# Antibody replacements against ribosomal protein bS6

The surface this antibody covers on small ribosomal subunit protein bS6, from Lentisphaerota, is a set of β-strands and their neighbouring loops. Aliphatic and aromatic side chains lie among charged and polar ones, and parts of the backbone are available for hydrogen bonding. The binder is an Fv, made of heavy and light variable domains.

Target sequence: MKKYEAVFILDIRRTDDEGAAFCKEFSELIASLGGTLESTTPMGRRQFTYEIDKRKAGIYFDFVFELETAKVKDIKEKYKLDERILRNLIVIYDRPAATENAPVALNME

Starting Fv: VH: QVQLVQSGAEVKKPGASVKVSCKASGYKIENYAMNWMRQAPGQGLEWMGWIRQFFDMATYADKFQGRVTFTLDTSISTAYMELSRLRSDDTAVYYCARKLGAAIIGPLLYWGQGTLVTVSS VL: DVVMTQSPLSLPVTLGQPASISCRSSQSVLDSNGKNYLHWYLQKPGQSPQLLIYLASNRYSGVPDRFSGSGSGTDFTLKISRVEAEDVGVYYCMQDLHTPTTFGQGTKLEIK

Modelled complex:
Amino acid sequence: MKKYEAVFILDIRRTDDEGAAFCKEFSELIASLGGTLESTTPMGRRQFTYEIDKRKAGIYFDFVFELETAKVKDIKEKYKLDERILRNLIVIYDRPAATENAPVALNME
Amino acid sequence: QVQLVQSGAEVKKPGASVKVSCKASGYKIENYAMNWMRQAPGQGLEWMGWIRQFFDMATYADKFQGRVTFTLDTSISTAYMELSRLRSDDTAVYYCARKLGAAIIGPLLYWGQGTLVTVSS
Amino acid sequence: DVVMTQSPLSLPVTLGQPASISCRSSQSVLDSNGKNYLHWYLQKPGQSPQLLIYLASNRYSGVPDRFSGSGSGTDFTLKISRVEAEDVGVYYCMQDLHTPTTFGQGTKLEIK
Repeated sequence: MKKYEAVFILDIRRTDDEGAAFCKEFSELIASLGGTLESTTPMGRRQFTYEIDKRKAGIYFDFVFELETAKVKDIKEKYKLDERILRNLIVIYDRPAATENAPVALNME
Repeated sequence: QVQLVQSGAEVKKPGASVKVSCKASGYKIENYAMNWMRQAPGQGLEWMGWIRQFFDMATYADKFQGRVTFTLDTSISTAYMELSRLRSDDTAVYYCARKLGAAIIGPLLYWGQGTLVTVSS
Repeated sequence: DVVMTQSPLSLPVTLGQPASISCRSSQSVLDSNGKNYLHWYLQKPGQSPQLLIYLASNRYSGVPDRFSGSGSGTDFTLKISRVEAEDVGVYYCMQDLHTPTTFGQGTKLEIK
């Protein structure tokens, strides 16, 4: 098990629900591969500096998940020919751990 | 470990251009946004924009649109900021910074040491 | 542009005493994903800014637990429970939910 970060850019012309169906499918895919989806961060529609596949904008999602390293290729294969996806990137989440899920109570004493 | 090392201080005349470099180590620069900020002497921080080559994306703050260009040279792990038609109010320390994660929004974590650019007659 | 307003701009503090810095944004920085894209930085004299708190309340690794962040939407607070000499510098809040990314004006913390 390692932690990964994935960034997806969806085609605005092939996405009419702001990516809701895609996010559900991704969550189900991670679960089916034995992983744990820790966060989904919709980033909304964003303009490109240069065109990507003749589009000037896309809909962005960021996912953080745990998965066996051998299974990461299955994610790549799943989406390789998916016409909803303009681009995707998966990187190892190699940052120092933080207390993201356990807010520190302020103690002014 | 991630480290950003910037080029040395520069002195320029009004109307010239400057190109500041930011050499990255410890990660692949094409996979993360490189942000650029500046700080005039005794003033606060001002965001100039960011670039990420992997998504073929850049964003420039409106104030700098048309005067600033961000580029990457992935073969030497170096980002560049070029600011043209310099004015005296462009005198500042210029910083490159990388975000904590690969997402296009999130905190800036790794900062270069800064590059002083002085624009004077 | 989202205007980030810090208060106070100058903060003299006695060693060992608490300090509190306010940051107010002109628009909400709470995203529909439930996260506040509000971050706190310390710029020590002669240094680059360093991350203290991200997403309003998460302390970055290695930041002392006397630092804490709170707030949501448009109103945020950074607190230092007991100020130490090494805490001297200028504190900035930053939002990056909305383009352009914007910083507060800075709060200069000094030991009096």

All structures and binding outcomes here come from computational prediction, not from measurement. Numbering runs sequentially along each chain. Antibody residues are marked heavy or light, and all others belong to the target.

## Heavy Ile105Thr + light Lys35Asn

The starting Fv serves as the first running best. Its heavy Ile105, in CDR-H3, rests against target Met43, while light Lys35, in CDR-L1, hydrogen bonds to Thr41. With both replacements in place, predicted binding falls, and the pair is dropped. The design cannot be placed reliably on the target. Lost hydrophobic surface or the shorter reach of asparagine could be responsible, but the two effects cannot be separated.

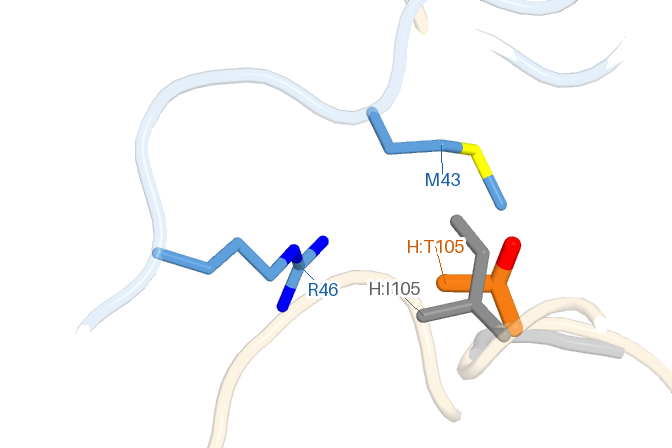
Heavy Ile105Thr on the earlier pose near Met43 and Arg46, with the old side chain gray, the new one orange and target residues blue. Dashes in these pictures mark polar contacts in a single prediction; the text follows the consensus of the predictions, so the two can differ.

## Light Asn33Asp + light Ser57Glu

Light Asn33 lies against target Pro42, whereas light Ser57, in CDR-L2, has no consistent partner. Against the running best, this double replacement is predicted to bind more weakly and is set aside. Its binding geometry is uncertain. Both replacements add negative charge, which may suit this surface poorly, though neither is tested alone.

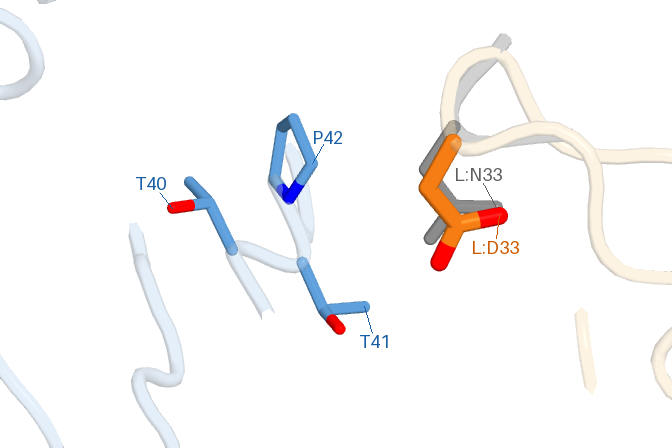
Light Asn33Asp on the earlier pose, beside target Thr40, Thr41 and Pro42.

## Light Thr99Tyr

Light Thr99, in CDR-L3, only grazes target Arg46. Introduced into this binder, tyrosine is a setback for predicted binding, so threonine stays. No dependable arrangement of the complex emerges. The ring may need more room than this position offers.

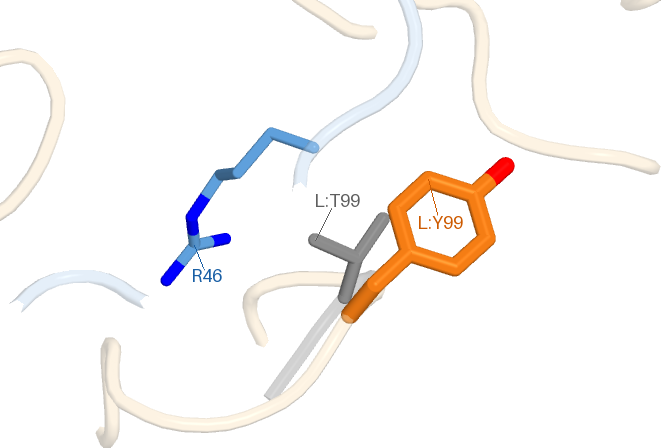
Light Thr99Tyr on the earlier pose, beside target Arg46.

## Heavy Ala102Lys

Heavy Ala102 sits against target Glu5 and hydrogen bonds to it through its own backbone. The computed outcome for lysine, compared with the running best, is a loss, and alanine is retained. The complex is too uncertain for contacts to be assigned. Although lysine complements glutamate in charge, its length probably hinders the close approach that the backbone bond requires.

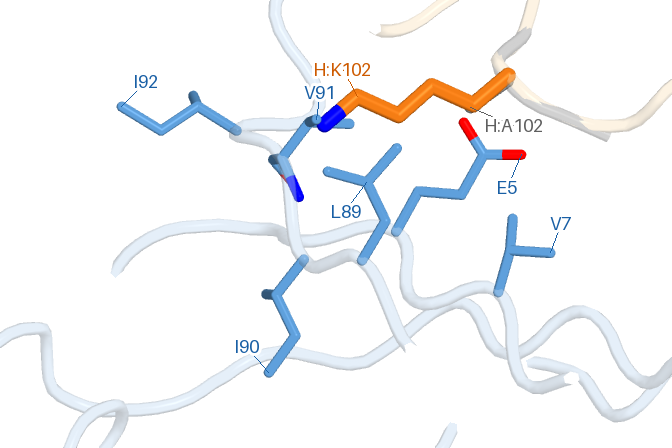
Heavy Ala102Lys on the earlier pose, among target Glu5, Val7, Leu89 and Val91.

## Heavy Asn31Tyr + heavy Asp56Arg

Heavy Asn31, in CDR-H1, touches target Leu89 and Val91, and heavy Asp56, in CDR-H2, touches Tyr50. Predicted affinity following these replacements turns out essentially unchanged, and the starting Fv remains the running best.

In a shifted pose, the tyrosine meets Leu89 and Asn107. The arginine lies along Phe48, Tyr50 and Ile52, with its backbone hydrogen bonded to Thr49, but brings its positive charge close to Arg87. Contacts elsewhere are exchanged, with heavy Ile105 losing Met43, so gains and costs plausibly cancel.

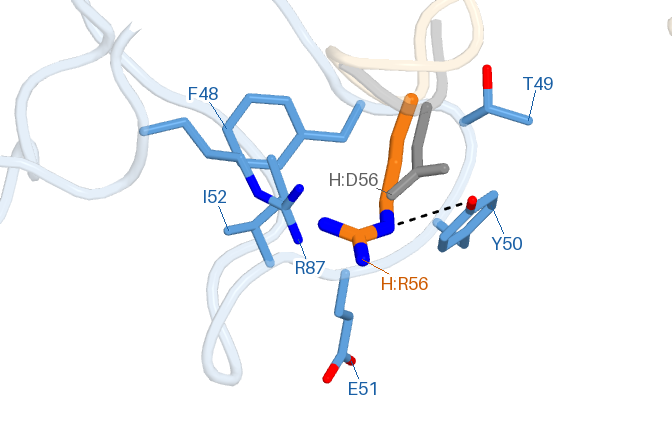
Heavy Asp56Arg near target Phe48, Tyr50, Ile52 and Arg87, with the old binder laid onto the new pose.

## Light Asp31Asn

Light Asp31, in CDR-L1, makes only marginal contact with target Pro42. When it is replaced by asparagine, modelled affinity rises sharply, and this design becomes the running best.

The asparagine hydrogen bonds to the backbone of Pro42, the pose adjusts, and heavy Ile105 gains contact with Thr41. An amide can donate a hydrogen bond to a backbone carbonyl, whereas a charged carboxylate cannot. This probably explains why side chains of nearly identical shape fare so differently.

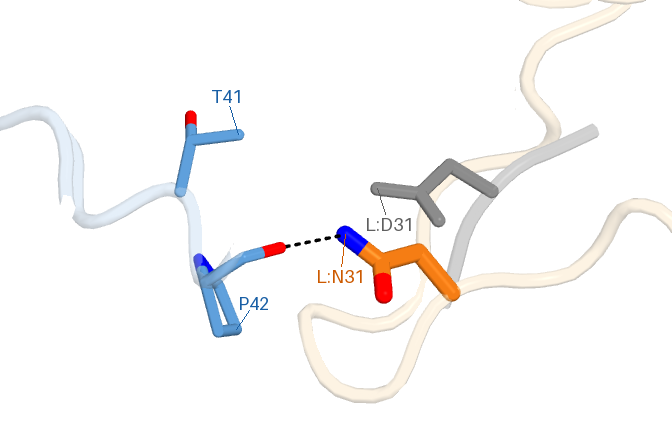
Light Asp31Asn beside target Thr41 and Pro42.

## Heavy Phe55Ser

In the running best, heavy Phe55 covers a largely hydrophobic patch formed by target Val7, Ile9, Arg87, Asn88 and Leu89. With serine in place, predicted binding falls steeply, and the replacement is dropped. No trustworthy pose results. In this setting, a small polar residue probably leaves the patch without adequate cover.

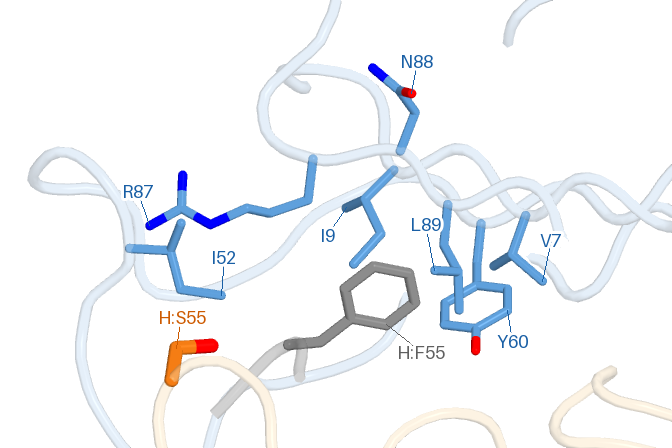
Heavy Phe55Ser on the earlier pose, near target Val7, Ile9, Arg87 and Leu89.

## Heavy Ile105Gln

Heavy Ile105 now contacts target Thr41 and Met43. Glutamine, set against the running best, gives much weaker predicted binding, so isoleucine stays. The antibody's placement is again uncertain. This result and the earlier threonine-containing design are both consistent with a need for nonpolar surface beside the methionine.

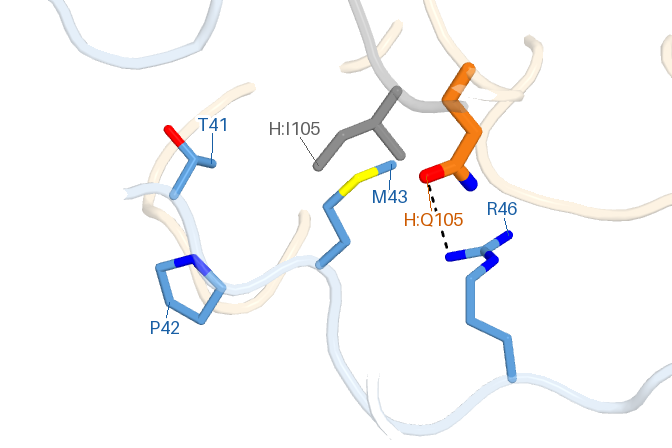
Heavy Ile105Gln beside target Thr41, Pro42, Met43 and Arg46.

## Heavy Ile104Leu

Heavy Ile104 nestles among target Met43, Arg46 and Tyr60. Introduced here, leucine is a neutral change for predicted binding and is not carried forward. It touches the same residues, although heavy Phe55 loses Asn88. In this pose the two isomers appear to fill the space about equally well.

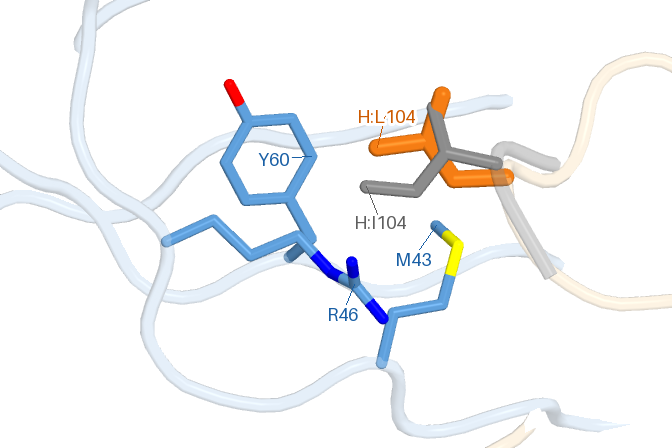
Heavy Ile104Leu among target Met43, Arg46 and Tyr60.

## Heavy Phe54Arg

Heavy Phe54 leans on target Leu89. The computed outcome for arginine, relative to the running best, is a large loss, and phenylalanine is kept. The design has no well-defined position on the target. Exchanging an aromatic ring for a charged group beside leucine likely sacrifices hydrophobic packing and adds a cost for shedding water.

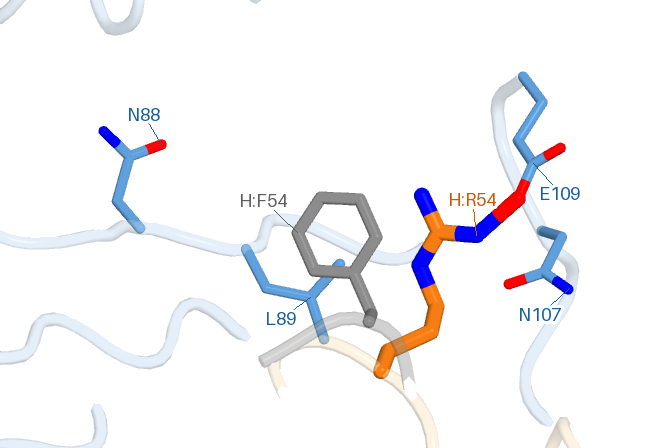
Heavy Phe54Arg near target Asn88, Leu89, Asn107 and Glu109.

## Light Ser32Trp

Light Ser32 just brushes target Pro42. Expected affinity following its replacement by tryptophan turns out lower, so serine remains. The indole reaches Pro42 and Phe61, light Asn33 gains a hydrogen bond to the Thr40 backbone, and light Tyr37 meets Thr41. These added contacts do not explain the decline.

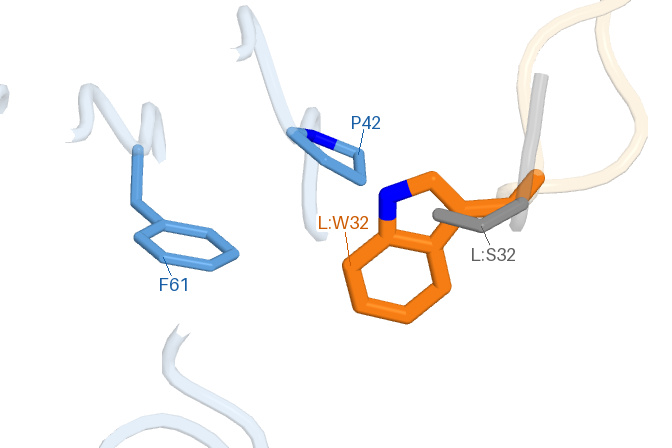
Light Ser32Trp beside target Pro42 and Phe61.

## Heavy Arg52Ser + heavy Phe55Ala

Heavy Arg52 scarcely reaches target Val7, while heavy Phe55 occupies the patch around Val7, Ile9 and Leu89. Modified at both positions, the binder rises in predicted affinity and becomes the running best.

The serine has no persistent target contact. The alanine sits against Tyr60 and hydrogen bonds to it through its own backbone. As the pose shifts, heavy Phe54 takes over Val7 and Ile9, and the heavy Gln53 backbone bonds to Arg87. Meanwhile heavy Met57 loses Phe48 and Tyr60, and heavy Ile104 loses Tyr60.

A neighbouring ring thus covers the vacated patch, which may be why this pair fares better than heavy Phe55Ser. Whether the rearrangement depends on the alanine, on removing the arginine or on both is unresolved.

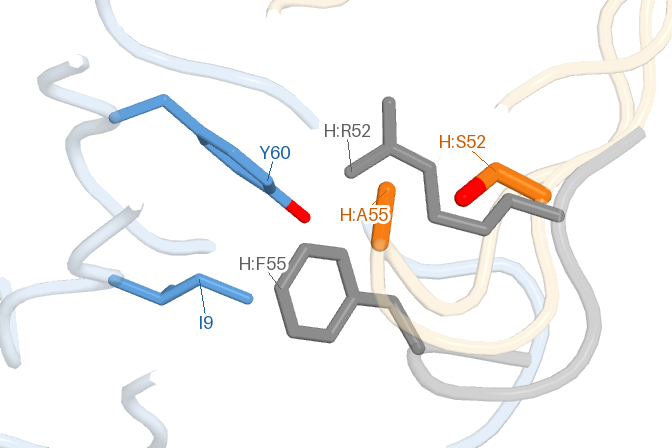
Heavy Arg52Ser + heavy Phe55Ala near target Ile9 and Tyr60, with the old binder laid onto the new pose.

## Heavy Ile104Leu in the new background

Heavy Ile104 now touches only target Met43 and Arg46. With leucine in place, predicted binding rises, and the replacement is carried forward. The pose shifts, and leucine reaches Tyr60 while keeping the other contacts. Its branch lies farther from the backbone, which may help recover a contact that isoleucine still held in the earlier comparison. The value of a replacement can therefore depend on its surroundings.

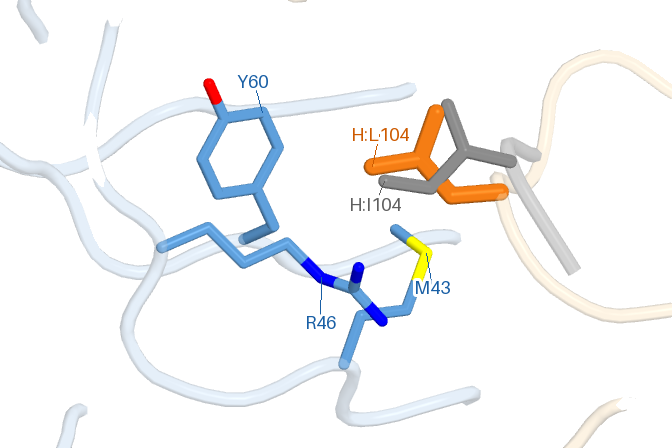
Heavy Ile104Leu with target Met43, Arg46 and Tyr60.

## Heavy Gly101Asn

Heavy Gly101, in CDR-H3, makes glancing contact with target Glu5 and Tyr93. Against the running best, the asparagine design is predicted to bind far more weakly, so glycine stays. In an altered pose, the new side chain meets both residues and hydrogen bonds to Tyr93, which does not account for the loss. Glycine may permit a loop shape or close approach that asparagine disturbs.

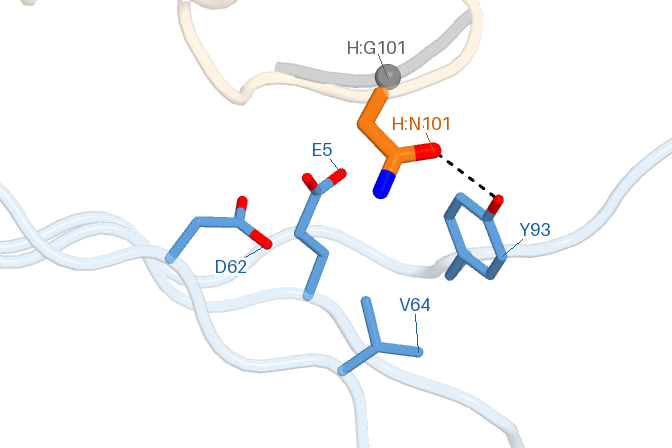
Heavy Gly101Asn among target Glu5, Asp62, Val64 and Tyr93.

## Heavy Asp56Ile

Heavy Asp56 now lies against target Phe48, Tyr50 and Ile52, pairs backbone to backbone with Thr49, and hydrogen bonds to the Tyr50 backbone. Introduced into this binder, isoleucine is an improvement for modelled binding and joins the running best.

The pose shifts and the bond to Tyr50 disappears, but the packing and backbone pairing persist, and contact extends to Arg87. These mostly hydrophobic surroundings probably suit a nonpolar side chain better than a charged one, whether aspartate or the arginine tried earlier in a pair.

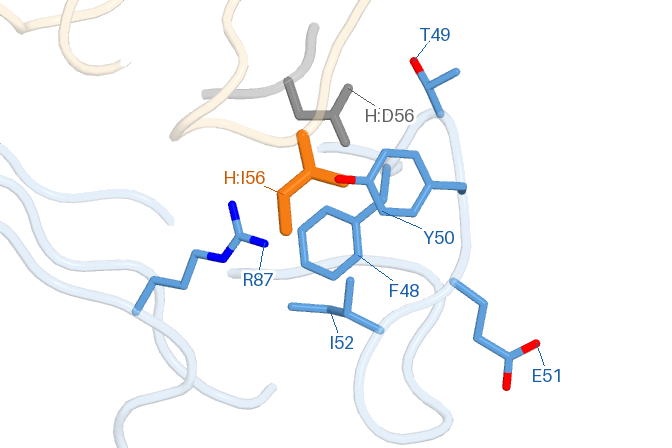
Heavy Asp56Ile beside target Phe48, Thr49, Tyr50, Ile52 and Arg87.

## Heavy Ala55Val

Heavy Ala55 engages target Tyr60 through packing and a backbone hydrogen bond. The predicted outcome for valine, compared with the running best, is a large loss, and alanine is retained. Valine preserves both interactions, but heavy Gln53 loses its bond to Arg87 and heavy Met57 loses contact with Arg46. The rearranged loop seems to have little tolerance for a β-branched residue here, although its earlier arrangement accommodates phenylalanine.

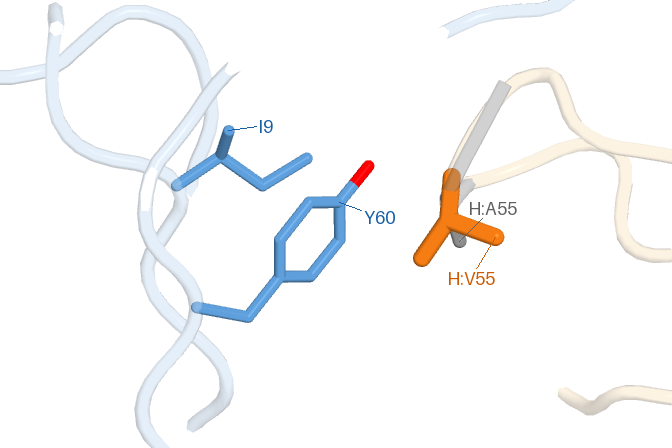
Heavy Ala55Val beside target Ile9 and Tyr60.

## Light Tyr54Met

Light Tyr54 is a framework residue without a regular partner on the target. When it is replaced by methionine, computed affinity holds about steady, and the running best stands. The pose shifts, but methionine also finds no lasting contact, suggesting that this position contributes little directly.

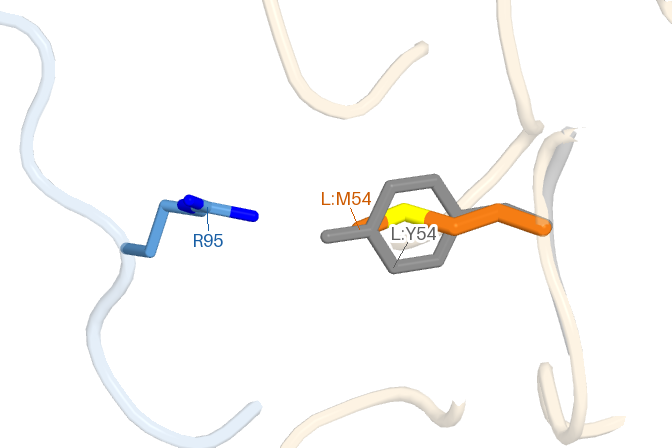
Light Tyr54Met near target Arg95, with the old binder laid onto the new pose.

## The resulting design

The best design of the series carries heavy Arg52Ser + Phe55Ala + Asp56Ile + Ile104Leu together with light Asp31Asn. It is predicted to bind far better than the starting Fv, and its interface is modelled with confidence.

Final Fv: VH: QVQLVQSGAEVKKPGASVKVSCKASGYKIENYAMNWMRQAPGQGLEWMGWISQFAIMATYADKFQGRVTFTLDTSISTAYMELSRLRSDDTAVYYCARKLGAALIGPLLYWGQGTLVTVSS VL: DVVMTQSPLSLPVTLGQPASISCRSSQSVLNSNGKNYLHWYLQKPGQSPQLLIYLASNRYSGVPDRFSGSGSGTDFTLKISRVEAEDVGVYYCMQDLHTPTTFGQGTKLEIK

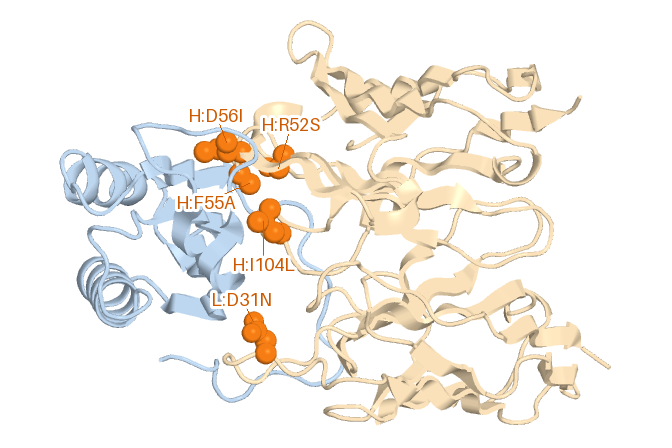
The whole final complex, with the target pale blue, the binder pale orange and side chains that differ from the start as orange spheres.

## What this target wants from a binder

The predictions favor hydrophobic cover from CDR-H2 and CDR-H3. An aromatic ring at heavy position 54 covers target Val7, Ile9 and Leu89, and an aliphatic side chain at heavy 56 meets Phe48, Tyr50 and Ile52. Leucine at heavy 104 spans Met43, Arg46 and Tyr60, while isoleucine at heavy 105 covers Thr41 and Met43.

They also favor small residues where the antibody's backbone comes close: alanine at heavy 55 beside Tyr60, in combination with serine at heavy 52, and glycine at heavy 101 followed by alanines whose backbones bond to Glu5 and Asp62. At light 31, the preference is for a neutral hydrogen bond donor facing the Pro42 backbone.

The predictions argue against charged or polar replacements at heavy 54 and 105, and against added bulk at heavy 101 and 102, light 32 and 99, or heavy 55 once its loop has rearranged. Extra contacts alone do not ensure better predicted binding, and a neutral replacement can merit another test after the pose has changed.